Sequence changes in a minibinder against a bacterial flavin reductase family protein

The target is a bacterial flavin reductase family protein.

Target sequence: MEVQVTKVTRKPTTALYPVPAVMVSCGTGARANIITLAWVGTLCSEPPLVGISVRPGRYSHELIVETGEFVINLPDAEQARWVDHCGIVSGRDEDKWAACGFTPAPAVEVRAPIIAECPVNIECRVQQTLSLGSHDLFIGQVVAVQVDEAVLDERGRIDLTRARPFAYLNGEYRQVGELLGRIGYSRVSVQP

Starting binder sequence: VVSDLFDDLDVLRRWAAYLIRRNEARGGRKLPPFTPSEQEAYERLRALDPEIGERLRRAVKPN

Co-folded model of the target and the binder:
């Protein structure tokens, strides 16, 4: 009888997928840079806090430490190639704005530029930094959120068919699939 | 206060070109008014390249 398997035990590793893939802009002046990060998350709603994990050897790490600011730019699916590029090429070696065709634009609250082509821009000031090992966690307070009006529906909500978000999952970039339900649907009776 | 990145004329022109393209993609409907930071960047642009500055001004609603 070749009955089905139980679980396979793996070594301790980073296995939390799917996750977003975001482009973080940082720095001011000619040194402004873009870095792609997958290790990003919302940490608190009041105050609104996010976290990004960055290796100390990355060019953007230095820029974030110097300025105390960063912008999380949420890409659309058309930008996935450049999201990948910005994760593997160093801003020490390349002007990523020019190479990717991204436009720096003035932010509302921070000096770091936004990426104008990204439908959502989340402006952050570093509140705390924790050394974790291979990465430092920057905990940022959200000080402004900009949303491209082209991705909003008539009620001012983000329209996913216009925004076209995608996730990172085990070496792959994939768009969000079909709707499974809206928050609270589990409490609605389906009986007639 | 806007970043010193926006002292660079090439940066200002790229930003302006982006906004002008957005205005054209909307059938010429004006873009929302400049934020304070955008107003500062616009004033730098118009001082350095008045022709592009005027084109951008026409694409954006007045404050």
């Amino acid at each position: 009888m070749e009955v089905q398997v139980t679980k396979v035990t793996r070594k301790p590793t980073t296995a939390l997928y799917p996750v977003p893939a975001v482009m973080v802009s940082c720095g001011t002046g000619a040194r402004a840079n873009i870095i792609t990060l997958a290790w990003v998350g919302t940490l608190c709603s009041e105050p609104p806090l996010v976290g990004i994990s960055v290796r100390p050897g990355r060019y953007s790490h230095e820029l974030i430490v110097e300025t105390g600011e960063f912008v999380i730019n949420l890409p659309d699916a058309e930008q996935a190639r450049w999201v990948d590029h910005c994760g593997i090429v160093s801003g020490r070696d390349e002007d990523k704005w020019a190479a990717c065709g991204f436009t720096p634009a003035p932010a509302v609250e921070v000096r770091a530029p936004i990426i104008a082509e990204c439908p959502v821009n989340i402006e952050c000031r570093v509140q705390q930094t924790l050394s974790l090992g291979s990465h430092d966690l920057f905990i940022g307070q959200v000080v402004a959120v900009q949303v491209d009006e082209a991705v909003l529906d008539e009620r001012g909500r983000i329209d996913l068919t216009r925004a076209r978000p995608f996730a990172y999952l085990n070496g792959e970039y994939r768009q969000v699939g079909e709707l499974l339900g809206r928050i609270g649907y589990s409490r609605v009776s389906v009986q007639p | 206060v806007v970043s010193d990145l926006f002292d660079d004329l090439d940066v200002l022109r790229r930003w302006a070109a982006y906004l002008i393209r957005r205005n054209e993609a909307r059938g010429g409907r004006k873009l929302p008014p400049f934020t304070p930071s955008e107003q500062e960047a616009y004033e730098r642009l118009r001082a350095l390249d008045p022709e592009i500055g005027e084109r951008l001004r026409r694409a954006v609603k007045p404050n």

Every structure and binding outcome here comes from prediction, not measurement.

(1) L5Q with E38L gives poorer predicted binding than the starting sequence. In the starting binder, loop residue L5 lies against target G29, P104 and P113, and E38 in helix 2 rests on target P106. The variant cannot be placed reliably. A polar glutamine may suit the prolines less well than leucine, but neither change is tested alone. The starting binder remains the parent sequence.

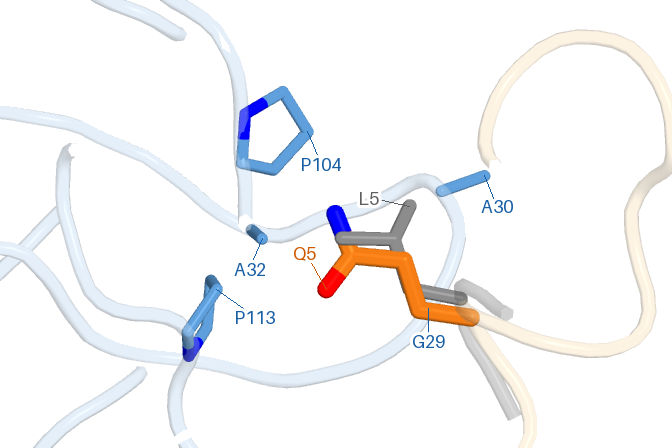
L5Q near target G29, P104 and P113, with the old side chain gray, the new one orange and target residues blue. Only one of the repeated predictions is pictured each time, with dashes for its possible hydrogen bonds; the text counts only contacts that most of the models share.

(2) For F6W, the predicted call is far better. The binder's loop phenylalanine contacts target P104, A105, P106 and P113, and tryptophan keeps all but P113. Binder D4 also loses its salt bridge to target R111, and binder L5 leaves target P104. These losses do not explain the gain, though the broader ring may cover the target's P104–P106 stretch more effectively. This variant becomes the parent sequence.

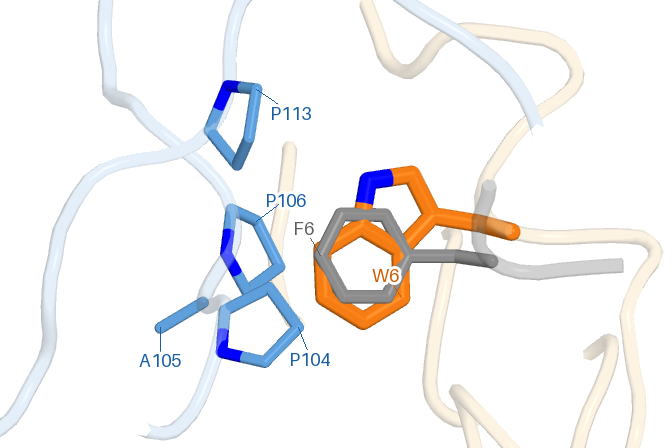
F6W beside target P104, A105, P106 and P113.

(3) After V1G and E38D, the binder is predicted to bind far more loosely. Its terminal V1 only grazes target R111 in the parent sequence, while its E38 meets target P106. The variant has no dependable pose. Aspartate keeps the charge but may be too short to reach the proline, although the glycine could also contribute.

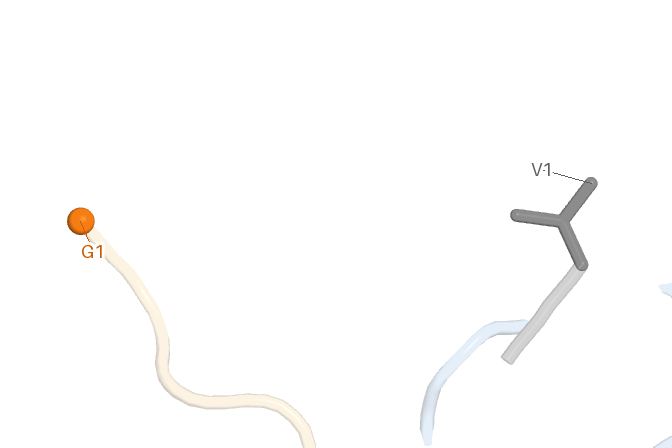
V1G overlaid on the parent pose, with no target residue close enough to draw.

(4) Should K61A be made, recognition of the target is expected to deteriorate. Neither lysine nor alanine at this binder loop position holds a steady contact with the target, so the contacts leave the decline unexplained.

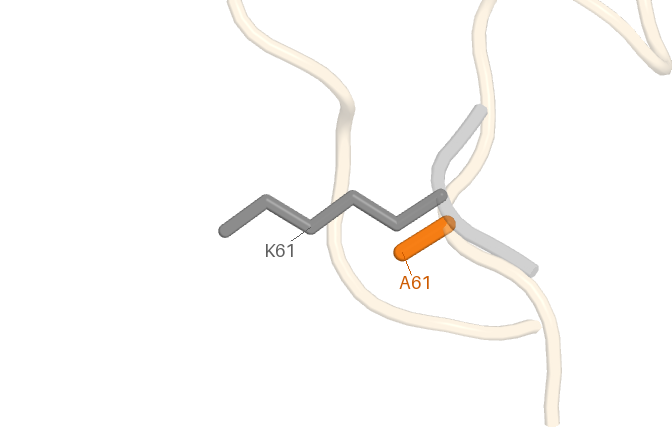
K61A, with no target residue within drawing range.

(5) W15R with Y18K gives much poorer predicted binding. In helix 1 of the parent sequence, W15 covers target A105 and P106, while Y18 lies against target T103, A116 and E117 and hydrogen-bonds to the A116 backbone. No reliable complex emerges for the variant. Flexible, charged side chains probably substitute poorly for flat rings here, but their separate effects are unknown.

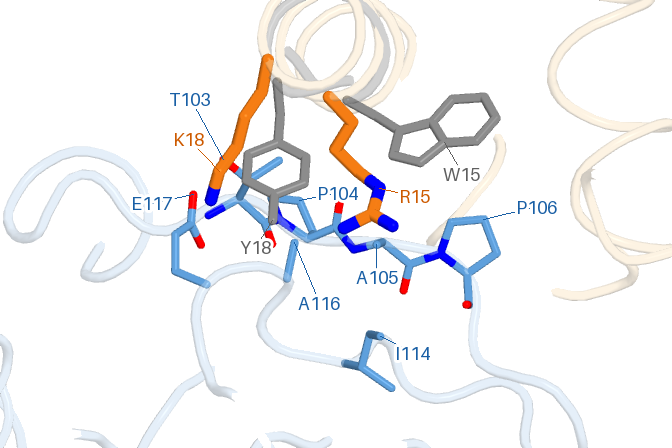
W15R and Y18K overlaid on the parent pose, near target T103, A105, P106, A116 and E117.

(6) For S3D with W6F, the computed verdict is far worse. In the binder's loop, D3 keeps serine's contacts with target T28 and R111 and adds a hydrogen bond to the target G29 backbone. F6 regains target P113, binder L5 regains target P104, and binder T35 reaches target V108. Added contacts therefore need not improve a prediction. Removing the tryptophan is a plausible cause, given variant 2, but S3D may share the cost.

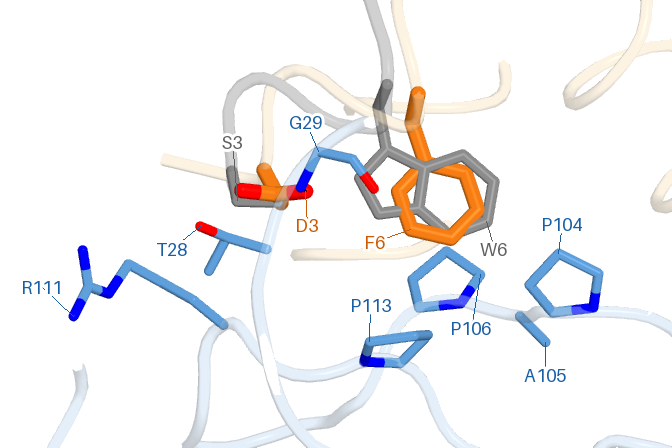
S3D and W6F with target T28, G29, P104, P106, R111 and P113.

(7) After L48R, the modelled binder holds the target far more loosely. This helix 2 position has no persistent target contact before or after the change. Replacing a hydrophobic residue with a charged one might disturb the binder's own fold, but the interface offers no explanation.

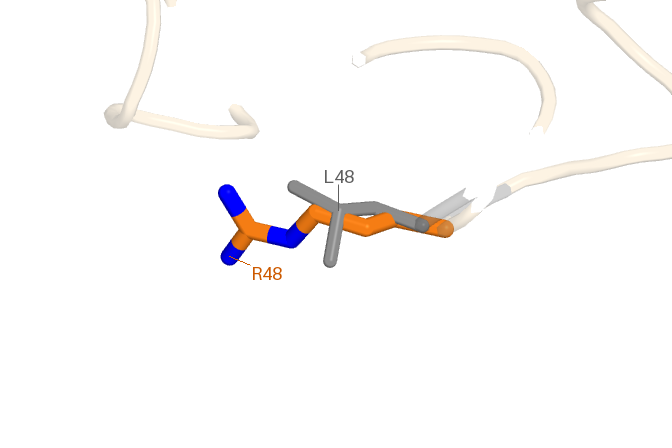
L48R, with no target residue near enough to show.

(8) With R14W and E38Y, recognition is predicted to deteriorate sharply. In the parent sequence, R14 in helix 1 hydrogen-bonds to the target F102 backbone, and E38 sits against target P106. The variant's placement is uncertain. Tryptophan may be unable to reproduce arginine's long polar reach, and tyrosine may crowd the proline.

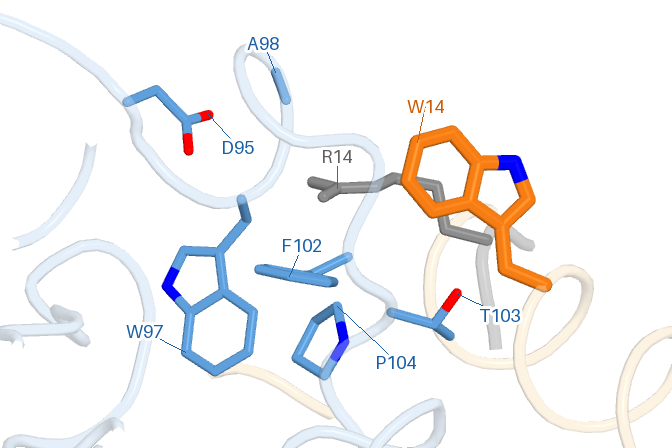
R14W near target D95, W97, A98 and F102.

(9) S3Y with E38L results in much poorer computed binding. The binder's small S3 fits against target T28 and R111 in the parent sequence, where a tyrosine may be too bulky, although no trustworthy pose is available to check this. E38L again replaces a side chain touching target P106. Every variant altering binder E38 so far fares worse, but each carries another change.

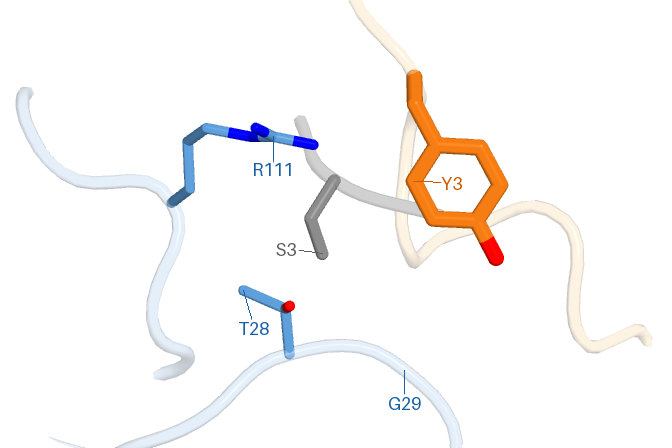
S3Y overlaid on the parent pose, beside target T28, G29 and R111.

(10) For R14K with W15Y, the prediction is far worse. The binder retains a positive charge and an aromatic ring, yet has no well-defined position on the target. Bonding to the target F102 backbone may require arginine's guanidinium group, or covering target A105 and P106 may require tryptophan's larger ring.

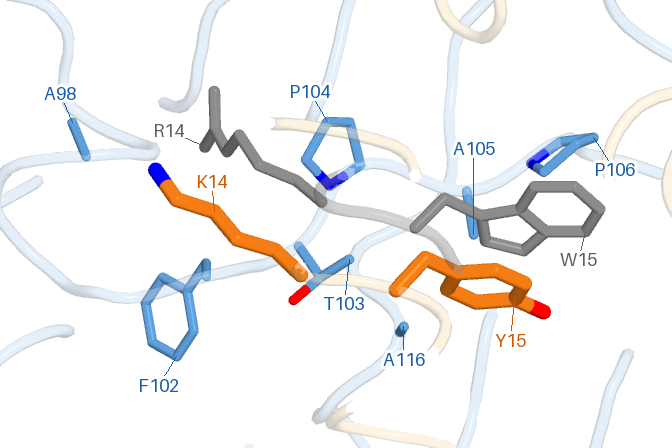
R14K and W15Y near target F102, A105 and P106.

(11) After L5W and R22Q, much looser binding is expected. Binder W5 keeps target G29 and gains A32 and P104, but gives up P113, while binder S3 loses target T28. In helix 1, neutral Q22 loses arginine's salt bridge to target D148 and finds no steady replacement. Either the altered loop packing or the missing charge pair could be responsible.

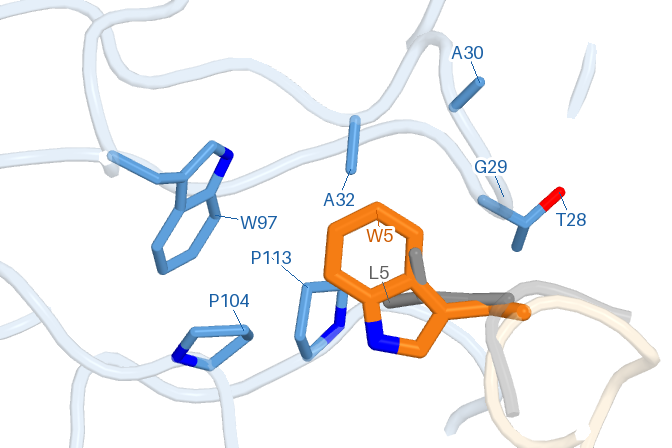
L5W among target T28, G29, A32, P104 and P113.

(12) Should W6I be made, predicted recognition deteriorates greatly. The binder loses the ring that lies over target P104, A105 and P106, and cannot be positioned with confidence. Together with variant 2, this suggests that hydrophobicity alone is insufficient: tryptophan's broad, flat face appears to suit this stretch better than phenylalanine or branched isoleucine.

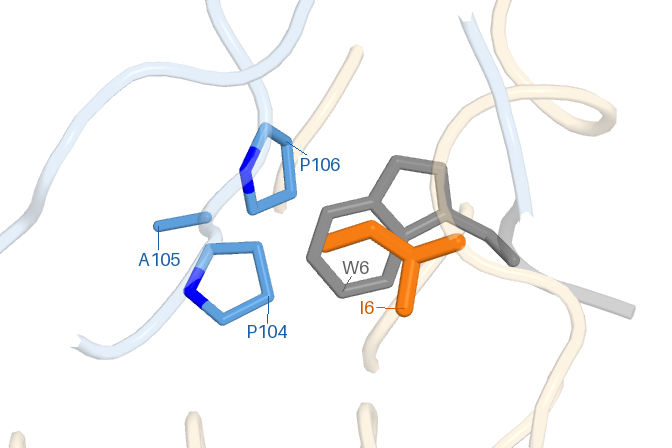
W6I beside target P104, A105 and P106.

(13) D7N with G53A gives improved predicted binding. Neither binder position, 7 in a loop or 53 in helix 3, contacts the target steadily before or after. Alanine may stabilize the helix, or removing a negative charge may help indirectly, but the contacts do not explain the gain. Both changes join F6W in the parent sequence.

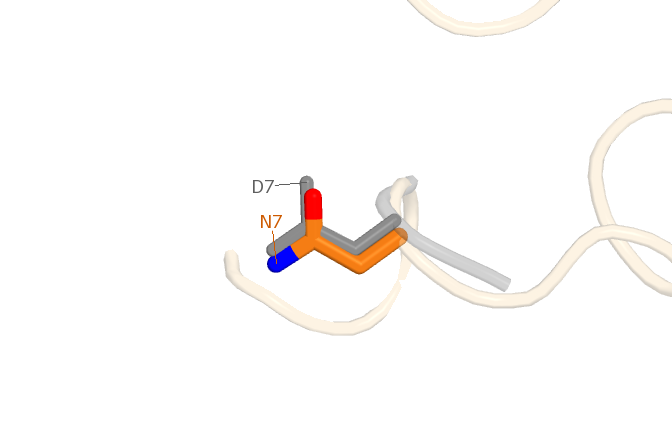
D7N, with no target residue close enough to appear.

(14) For R14F with W15M, the modelled result is far worse. Phenylalanine cannot supply arginine's side-chain hydrogen bond to the target F102 backbone, and methionine lacks the ring that covers target A105 and P106. The variant yields no reliable pose, so these explanations remain inferences.

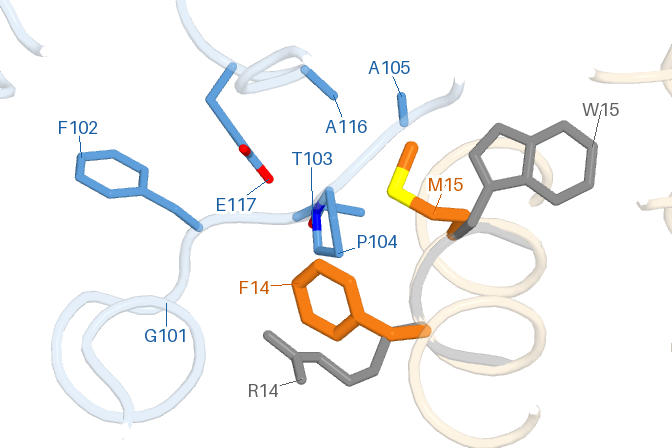
R14F and W15M overlaid on the parent pose, near target F102, T103, P104 and A105.

(15) After L5H and R26E, the binder is predicted to bind much more weakly. In the parent sequence, L5 contacts target G29 and P113 and shares a backbone hydrogen bond with target T28, whereas H5 merely brushes target G29 and R111. R26 in helix 1 lightly touches target E149, while E26 has no steady contact and may be repelled. Elsewhere, binder S3 loses target T28, binder R22 loses its salt bridge to target D148, and binder R14 trades the target F102 backbone for a salt bridge with target D95. Binder V11 gains target P104, but the new contacts apparently do not compensate.

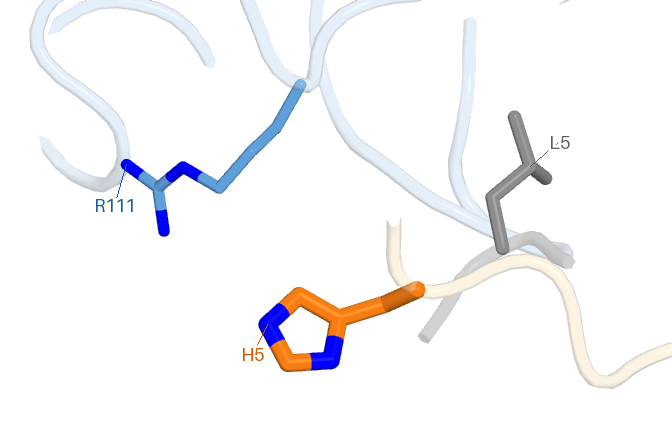
L5H near target R111, with the parent binder overlaid on the variant's pose.

(16) With D8N and S37N, recognition is expected to improve. In binder helix 2, S37 hydrogen-bonds to the backbone of target A107, and N37 bonds to that of both A107 and V108. Binder loop position 8 has no steady target contact in either form. The longer reach of the N37 amide is a plausible explanation, though D8N may contribute. Both changes are kept.

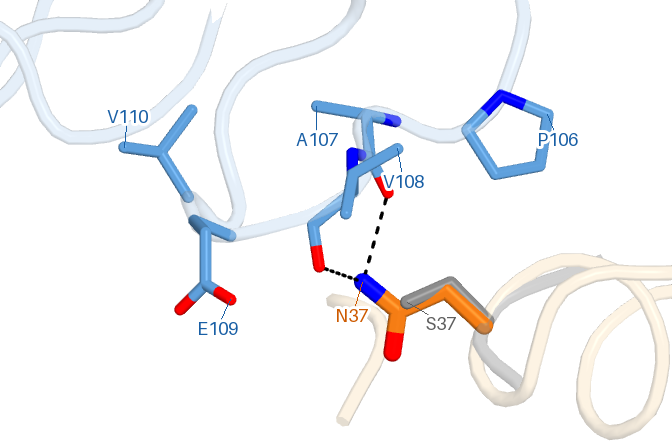
S37N beside target P106, A107 and V108.

Variant 16 is the best design overall. It carries F6W, D7N, D8N, S37N and G53A, has a confidently modelled interface, and is predicted to bind far better than the starting sequence.

Final binder sequence: VVSDLWNNLDVLRRWAAYLIRRNEARGGRKLPPFTPNEQEAYERLRALDPEIAERLRRAVKPN

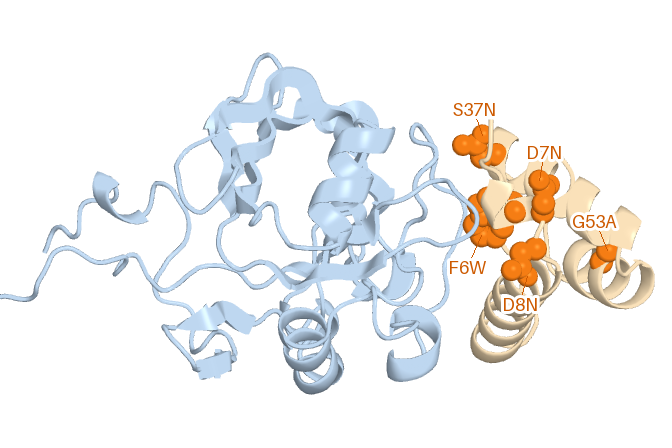
The final complex, with the target pale blue, the binder pale orange and side chains that differ from the start as orange spheres.

The predictions favor a binder that lays aromatic rings over the target's loops: W6 on target P104–P106, W15 on target A105 and P106, and Y18 against target T103, A116 and E117. Tryptophan at position 6 has the clearest support, because single changes test it. Beside these rings, the favored binder keeps a small S3 at target T28, an aliphatic L5 at target P113 and E38 at target P106.

Polar side chains complete the predicted interface. Binder R14 and N37 hydrogen-bond to the target backbone, at F102 and at A107 and V108 respectively, while binder R22 and R26 pair with the target's acidic D148 and E149. Away from the interface, the favored binder retains L48 and K61 and carries N7, N8 and A53.

The predictions argue against shrinking the binder's tryptophans, replacing its interface arginines or E38, and putting bulkier or more polar residues at positions 3 and 5. Except at position 6, these interface cautions rest on paired changes.